The target is a response regulator receiver domain-containing protein from Sphingomonadaceae.

Target sequence: MLQTHVVAILDDDAPVREALAELLEVAGIAAQTFDSPKAFLSVYDLSRFACVITDVKMPGISGIELLEHLRALHDDVPVIVITSATDPHTRRRAFRAGAFSILAKPIAGQLLLADLKSAMGGGETPERSDAPEQSPRS

Starting minibinder: MSLSVDELFRELRRFVSPRLAERFLEKYPDEEALARRAETYARVFGDDGAEIFLGIYELVRRYRRDRLRRRRRRRR

Here is the predicted structure of the unmutated complex.
């Protein structure tokens, strides 16, 4: 069975959720958005998502509590935690819980895409033919 | 413009498709919609956010324009 390459995006702020999803889709990364951890867990299944991007502050449980929940289910899905830049205590907690990376708001888009590429690369080997380059760079 | 931004747009160009372009441009029918989204990108992605969004918009718009030129040349 082929693994999905969908990234889950959890943020209770609709404009943020939509901007993140849009950036990923333009970058060729399929995304599915959720406004809460409860909504995410209602469709969650092992190997359904290649990566999870979650905000810390959300209604119900926090993104860190969600991360801890996934690890308790023995799912090692990469989780990228997004947090305010002024909260180093939260950063330490996310790291201890097993976050793949922790990004401060505002999010450097290039860093997010690089982290996603790194997180998802373990699930898909970059395969290229051994065909030589058509032309070198000048 | 930095090398990382150039690399970003080079990667993005690889993934633009007719369906993606149609969905994207549907969301931004006028300058007010563009400005509002650019502001959202700046809030979400910081200093580079608006530049990233507007760069994406231009990339997608050029893609559609080039496709329309090719479709105009098709015949039955």
């Amino acid at each position: 069975m082929l693994q999905t390459h969908v990234v889950a995006i959890l943020d209770d702020d609709a404009p943020v959720r939509e901007a993140l999803a849009e950036l990923l889709e333009v970058a060729g990364i399929a995304a599915q958005t959720f406004d809460s951890p409860k909504a995410f867990l209602s469709v969650y299944d092992l190997s359904r998502f290649a990566c999870v991007i979650t905000d810390v502050k959300m209604p119900g449980i926090s993104g860190i509590e969600l991360l801890e929940h996934l690890r308790a289910l023995h799912d090692d899905v990469p989780v990228i935690v997004i947090t305010s830049a002024t909260d180093p205590h939260t950063r330490r907690r996310a790291f201890r819980a097993g976050a793949f990376s922790i990004l401060a708001k505002p999010i450097a888009g290039q860093l997010l895409l690089a982290d996603l590429k790194s997180a998802m690369g373990g699930g898909e080997t970059p395969e290229r033919s051994d065909a030589p380059e058509q032309s070198p760079r000048s | 413009m930095s090398l990382s931004v150039d690399e970003l747009f080079r990667e993005l160009r690889r993934f633009v498709s007719p369906r993606l372009a149609e969905r994207f441009l549907e969301k931004y029918p006028d300058e007010e919609a563009l400005a509002r989204r650019a502001e959202t990108y700046a809030r979400v992605f910081g200093d580079d956010g608006a530049e990233i969004f507007l760069g994406i918009y231009e990339l997608v718009r050029r893609y559609r324009r080039d496709r329309l030129r090719r479709r105009r040349r098709r015949r039955r």

Nothing here was measured: every structure and every effect on binding is a computed prediction.

## Design 1

In the starting binder, Val5 grazes the target's Gln110, Phe15 rests on its Ala27 and Gly28, and Phe45 lies among its Ala19, Leu20, Leu23, Ile107 and Gly109. What does V5R+F15W+F45W do?

Prediction: The combination is expected to diminish binding sharply, and no reliable complex emerges. Tryptophan may be too large for the hydrophobic site around Phe45, though any of the edits could be responsible.

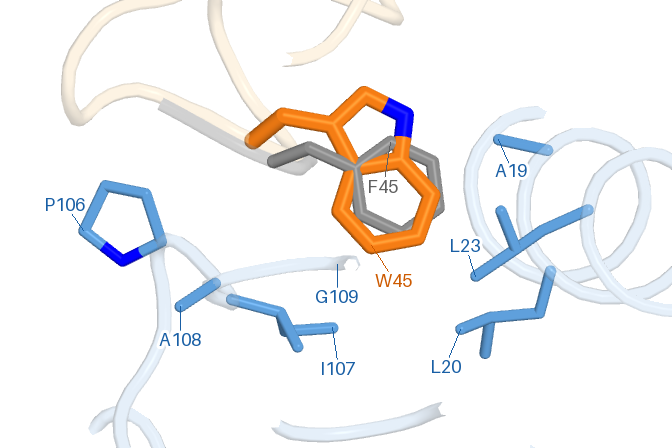
F45W near the target's Ala19, Leu20, Leu23 and Ile107, with the old side chain gray, the new one orange and target residues blue. The close-ups each come from a single predicted structure, whose polar contacts are dashed; the text goes by what most predictions agree on, which may be fewer bonds.

## Design 2

The binder's Tyr41 lies against the target's Ala19 and Glu22 and hydrogen-bonds to the latter. How does Y41E fare?

Prediction: Modelled binding falls steeply, with no dependable placement of the binder. The edit removes a ring and a hydrogen-bond donor, and probably sets a repelling negative charge beside Glu22.

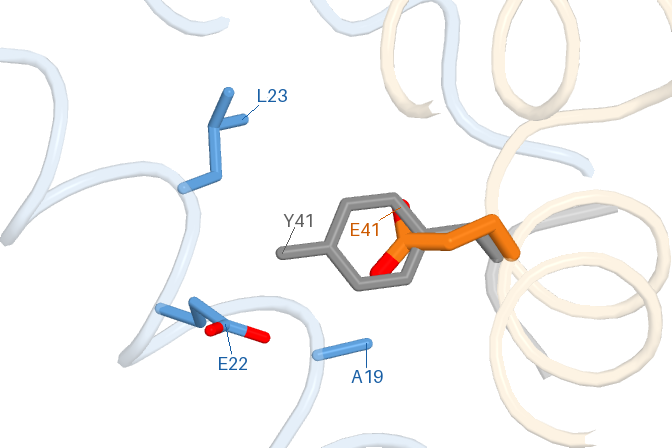
Y41E beside the target's Ala19, Glu22 and Leu23.

## Design 3

On the binder's second helix, Leu20 touches the target's Glu25 and Val26. What follows from L20M?

Prediction: Binding is expected to stay about level, so the starting design remains the running best. Methionine reaches the same residues, and its similar size and hydrophobicity likely make it an even trade.

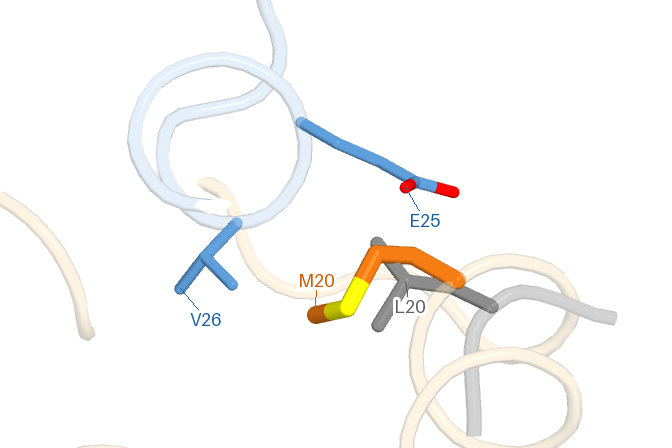
L20M beside the target's Glu25 and Val26.

## Design 4

The binder's Lys27 forms a salt bridge with the target's Glu22. Val44 contacts the target's Val16 and Leu20 and makes a backbone hydrogen bond with Ile107, while Phe45 fills the neighboring hydrophobic site. What about K27E+V44Y+F45L?

Prediction: A large loss of binding is predicted, and the complex becomes uncertain. Charge repulsion at 27, crowding at 44 and poorer filling at 45 are all plausible, but cannot be separated.

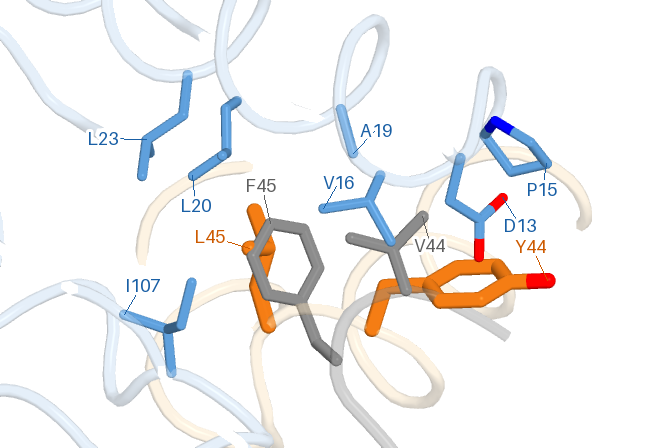
V44Y and F45L near the target's Val16, Ala19, Leu20 and Ile107.

## Design 5

Consider the binder's Lys27 alone, with its salt bridge to the target's Glu22. What does K27R change?

Prediction: This edit is predicted to boost binding, and it joins the running best. Arginine keeps Glu22 and also pairs with the target's Glu25, probably because its broad guanidinium group can span neighboring carboxylates.

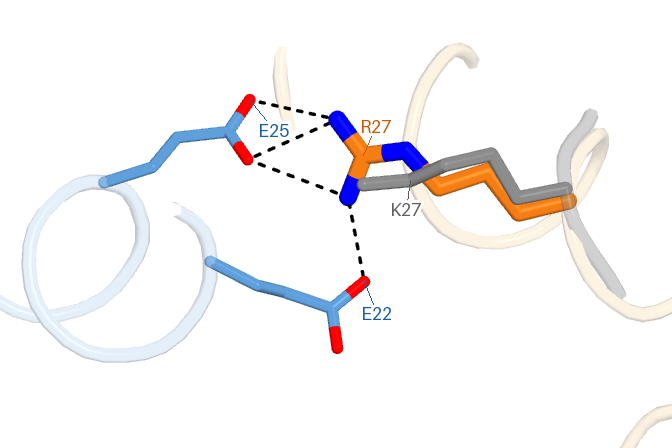
K27R with the target's Glu22 and Glu25.

## Design 6

The binder's Leu12 sits on the target's Val26 and Ala27, while Tyr41 touches Ala19 and hydrogen-bonds to Glu22. Where does L12Y+Y41I lead?

Prediction: Computed binding drops far below the running best. Tyr12 finds no stable partner, and Ile41 retains only Ala19. The binder's Arg37 gains a hydrogen bond to the backbone of the target's Glu18, but its Glu11, Phe15 and Phe24 lose contacts, suggesting a wider shift in fit.

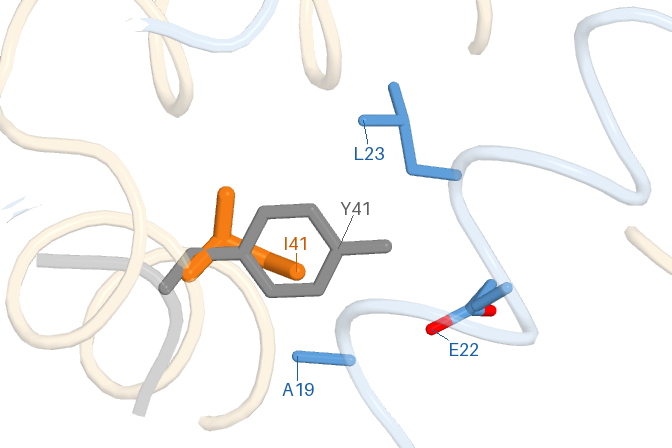
Y41I near the target's Ala19, Glu22 and Leu23.

## Design 7

The binder's Arg23 pairs with the target's Glu25, and Val44 touches the target's Val16 and Leu20. What happens with R23Y+V44I?

Prediction: The pair is predicted to diminish binding greatly. Tyr23 lies against Glu22, and the binder's Arg27 trades Glu25 for Glu18, leaving Glu25 without its salt bridges. Ile44 keeps Val16 and the backbone bond to Ile107 but loses Leu20. Either disturbance could matter.

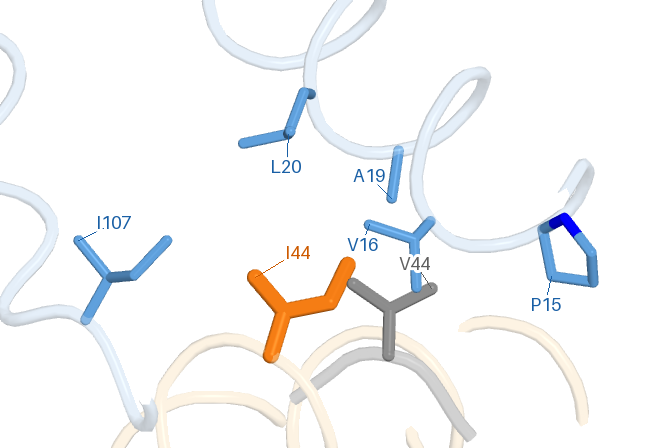
V44I among the target's Val16, Leu20 and Ile107.

## Design 8

From the binder's fourth helix, Ile56 reaches the target's Val26. Does I56L make a difference?

Prediction: It is expected to diminish binding, and the binder keeps Ile56. Leucine still touches Val26, so the contacts do not explain the decline; the different branching may fit less well.

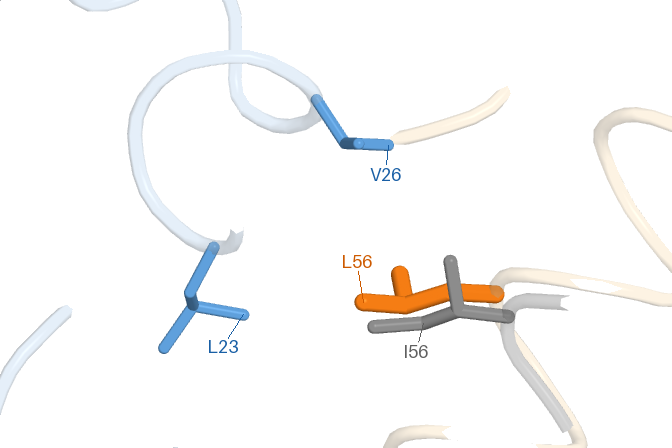
I56L near the target's Leu23 and Val26.

## Design 9

The binder's Ser4 just brushes the target's Gln110, Glu11 forms a salt bridge with Lys117, and Leu20 leans on Glu25. How does S4Q+E11D+L20K compare with the running best?

Prediction: Modelled binding is weaker. Gln4 hydrogen-bonds to Gln110, but neither Asp11 nor Lys20 holds a contact. The binder's Leu8 and Phe9 gain packing, while its Leu12 and Phe15 leave Ala27 and Arg23 leaves Glu25. Aspartate may be too short for Lys117, and lysine evidently gains nothing from Glu25 being nearby.

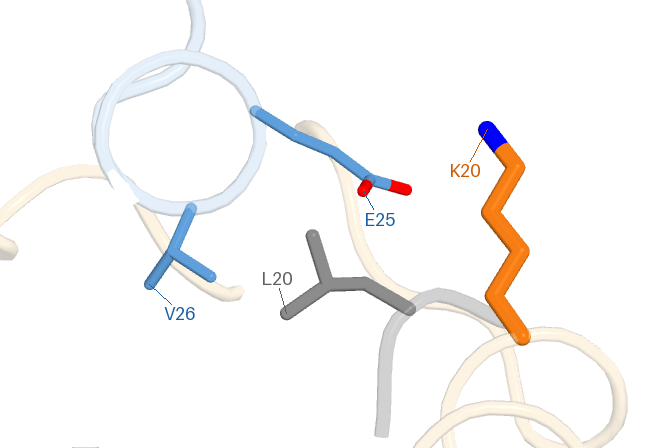
L20K near the target's Glu25 and Val26.

## Design 10

The binder's Tyr41 meets the target's Ala19 and donates a hydrogen bond to Glu22. Y41F keeps the ring and removes the hydroxyl. What is the effect?

Prediction: The edit diminishes predicted binding. Phe41 still touches Ala19 but cannot hydrogen-bond to Glu22. Since only the hydroxyl differs, that bond very likely contributes.

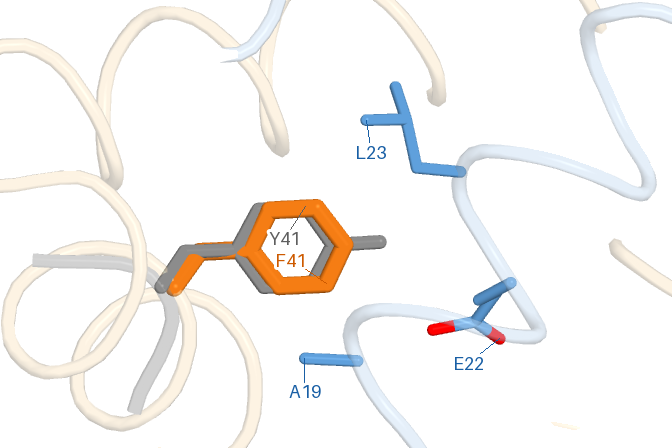
Y41F beside the target's Ala19 and Glu22.

## Design 11

On the binder's third helix, Thr40 touches the target's Pro15, and Arg43 forms a salt bridge with Asp13. What comes of T40M+R43Y?

Prediction: Together they are predicted to boost binding, and both enter the running best. Met40 covers Pro15 and Glu18. Tyr43 hydrogen-bonds to Asp13 and lies against it and Pro15, which the binder's Val44 now touches too. Better burial of the proline may outweigh the lost salt bridge, though neither edit can be credited alone.

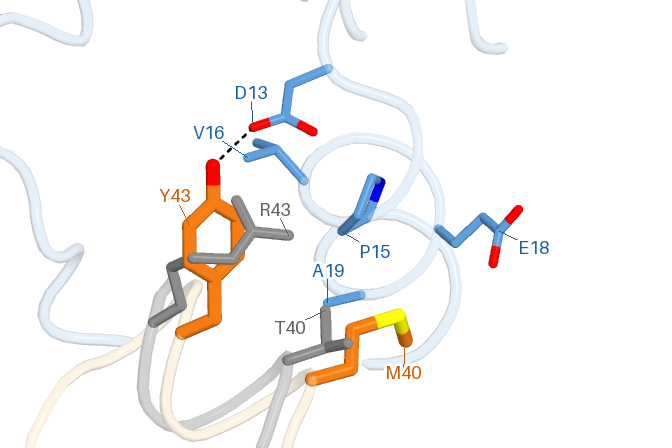
T40M and R43Y around the target's Asp13, Pro15 and Glu18.

## Design 12

The binder's Leu20 rests on the target's Glu25 and Val26, Tyr28 hydrogen-bonds to Glu22, and Arg37 pairs with Glu18 and Glu22. What does L20P+Y28D+R37H bring?

Prediction: A severe fall in binding is computed. Pro20 only skims Glu25, Asp28 has no lasting contact, and His37 hydrogen-bonds to Glu22 without reaching Glu18. The binder's Arg27 also loses its salt bridges. Proline may distort the helix, and the other edits make the binder less positive opposite an acidic surface.

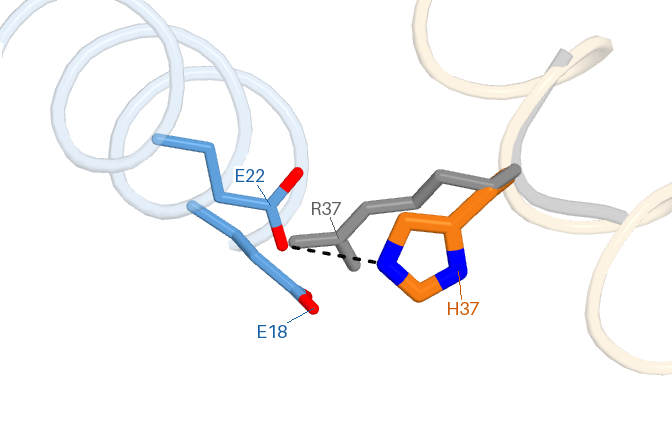
R37H near the target's Glu18 and Glu22.

## Design 13

Take the binder's Leu20 by itself, against the target's Glu25 and Val26. How does L20D turn out?

Prediction: Expected binding is much weaker. Asp20 makes no stable contact, and the binder's Phe15 slips off the target's Gly28. A carboxylate here likely repels Glu25 and offers little nonpolar surface.

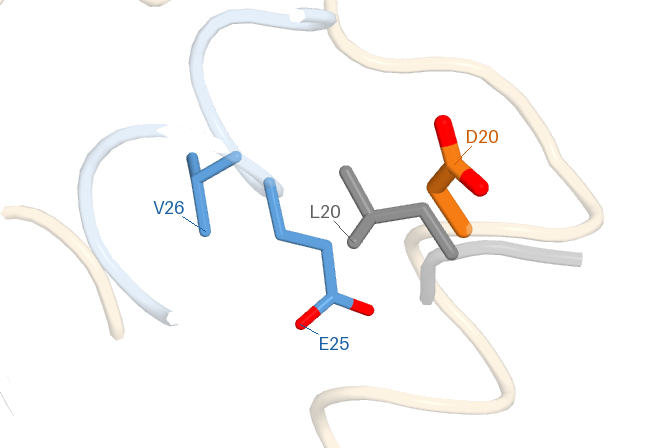
L20D near the target's Glu25 and Val26.

## Design 14

The binder's Glu7 has no consistent target partner, Phe15 covers the target's Ala27 and Gly28, and Leu20 meets Glu25 and Val26. What should we expect from E7A+F15H+L20V?

Prediction: The set boosts modelled binding and becomes the running best. Ala7 stays out of contact, His15 keeps only Ala27, and Val20 only Glu25, while the binder's Leu8 gains the target's Leu113. These contacts do not clearly explain the gain. Removing a negative charge opposite an acidic target may help.

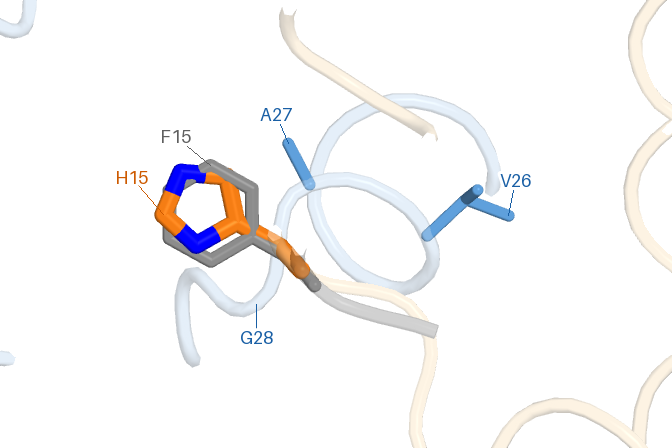
F15H beside the target's Val26, Ala27 and Gly28.

## Design 15

The binder's Ser4 lightly touches the target's Gln110, and Leu12 now nestles against its Leu23, Val26 and Ala27. What is the result of S4M+L12T?

Prediction: Binding is predicted to diminish. Met4 settles on Gln110, but Thr12 scarcely reaches Val26. The smaller, more polar threonine probably leaves this hydrophobic patch poorly covered.

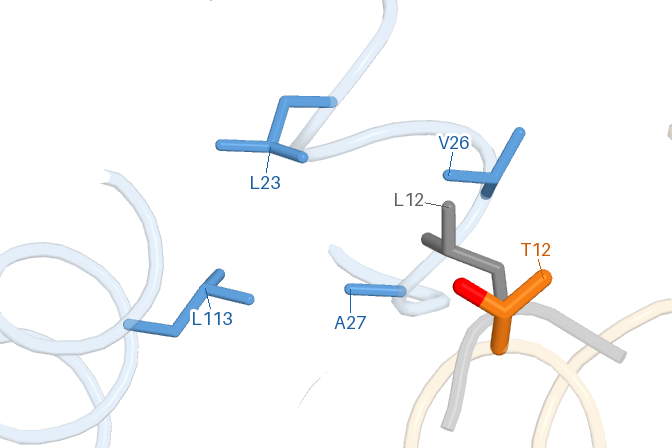
L12T near the target's Leu23, Val26 and Ala27.

## Design 16

The binder's His15 contacts the target's Ala27, and Tyr41 spans Ala19 and Glu22. How does H15Y+Y41W perform?

Prediction: It falls well short of the running best in computed binding. Tyr15 keeps Ala27. Trp41 still hydrogen-bonds to Glu22 but exchanges Ala19 for Leu23, and the binder's Val20 and Tyr28 lose packing. The larger ring may displace its neighbors, although H15Y could share responsibility.

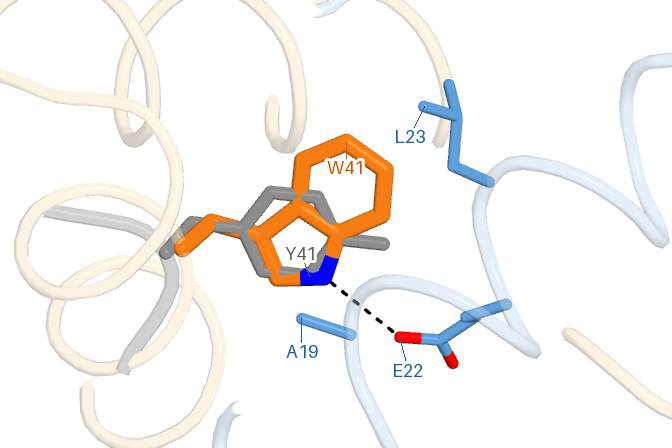
Y41W among the target's Ala19, Glu22 and Leu23.

## Design 17

From a binder loop, Tyr28 touches and hydrogen-bonds to the target's Glu22, while Met40 covers Pro15 and Glu18. What does Y28H+M40R do?

Prediction: These edits are expected to diminish binding. His28 preserves the Glu22 contacts, and Arg40 keeps Pro15 while forming a salt bridge with Glu18. However, the binder's Arg37 loses Glu22, Phe24 loses Val26, and Val44 loses Pro15. The new ion pair may come at the expense of existing interactions.

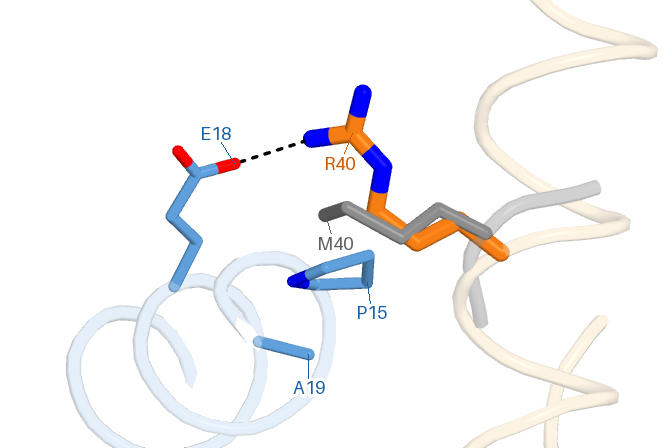
M40R beside the target's Pro15 and Glu18.

## Design 18

The binder's Val5 now has no regular contact, and Glu11 pairs with the target's Lys117. What follows from V5Y+E11Y?

Prediction: Modelled binding is essentially unchanged, and neither edit is kept. Tyr5 reaches the target's Gln110, and Tyr11 rests on Ala27. The added packing may roughly offset the lost salt bridge.

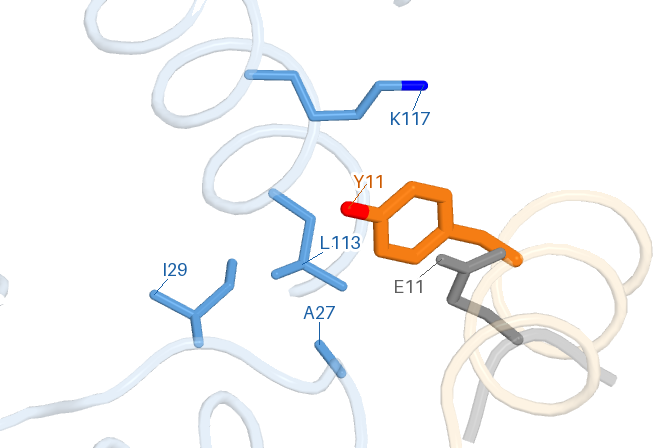
E11Y near the target's Ala27 and Lys117.

## Design 19

The binder's Leu8 touches the target's Gln110 and Leu113, Leu12 its Leu23, Val26 and Ala27, and Val44 its Pro15, Val16 and Ala19. What happens with L8F+L12F+V44F?

Prediction: The set is predicted to diminish binding drastically, leaving no trustworthy complex. Rings may overcrowd sites that smaller aliphatic side chains already fill, though the individual effects are unknown.

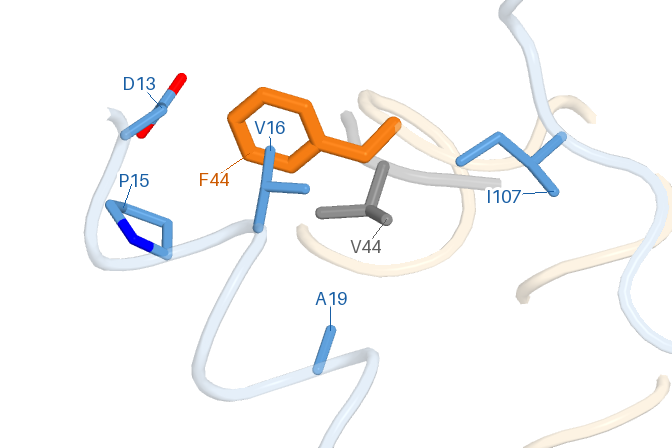
V44F near the target's Pro15, Val16, Ala19 and Ile107.

## What the predictions favor

Design 14 is the overall best, carrying E7A+F15H+L20V+K27R+T40M+R43Y. Its interface is modelled with confidence, and its predicted binding is far stronger than at the start.

Final sequence: MSLSVDALFRELRRHVSPRVAERFLERYPDEEALARRAEMYAYVFGDDGAEIFLGIYELVRRYRRDRLRRRRRRRR

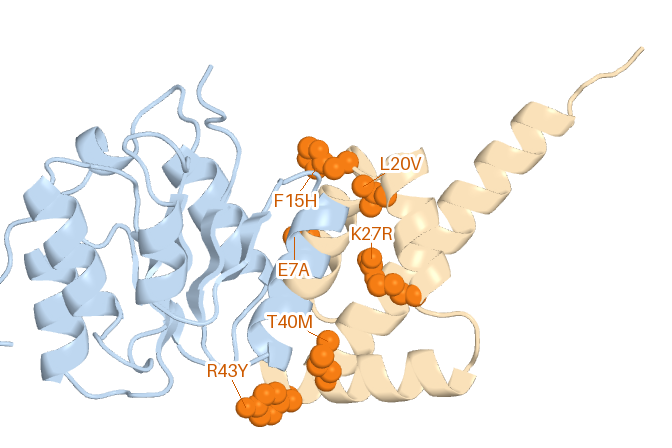
The final complex, with the target pale blue, the binder pale orange and side chains that differ from the start as orange spheres.

The predictions favor positive charges and hydrogen-bond donors facing the target's Glu18, Glu22 and Glu25. The binder supplies arginines at 23, 27 and 37 and tyrosines at 28 and 41. Single edits support arginine over lysine at 27 and tyrosine over phenylalanine at 41.

Alongside, they favor closely fitted hydrophobic side chains: binder Phe45 among the target's Ala19, Leu20, Leu23 and Ile107, Val44 with its backbone bond to Ile107, and Leu12, Phe24 and Ile56 around the target's Val26. Binder Met40 and Tyr43 together suit the target's Pro15, with the tyrosine also bonding to Asp13. Binder position 20 accepts leucine, methionine or valine, and the final design has Leu8 on the target's Leu113 and Glu11 paired with Lys117.

They disfavor acidic residues at binder positions 20 and 41, and leucine at 56. Larger side chains at 12, 41, 44 and 45 appear only in designs with much weaker predicted binding, though always alongside other edits. A new contact at the rim is a poor guide to predicted binding when established contacts are lost with it.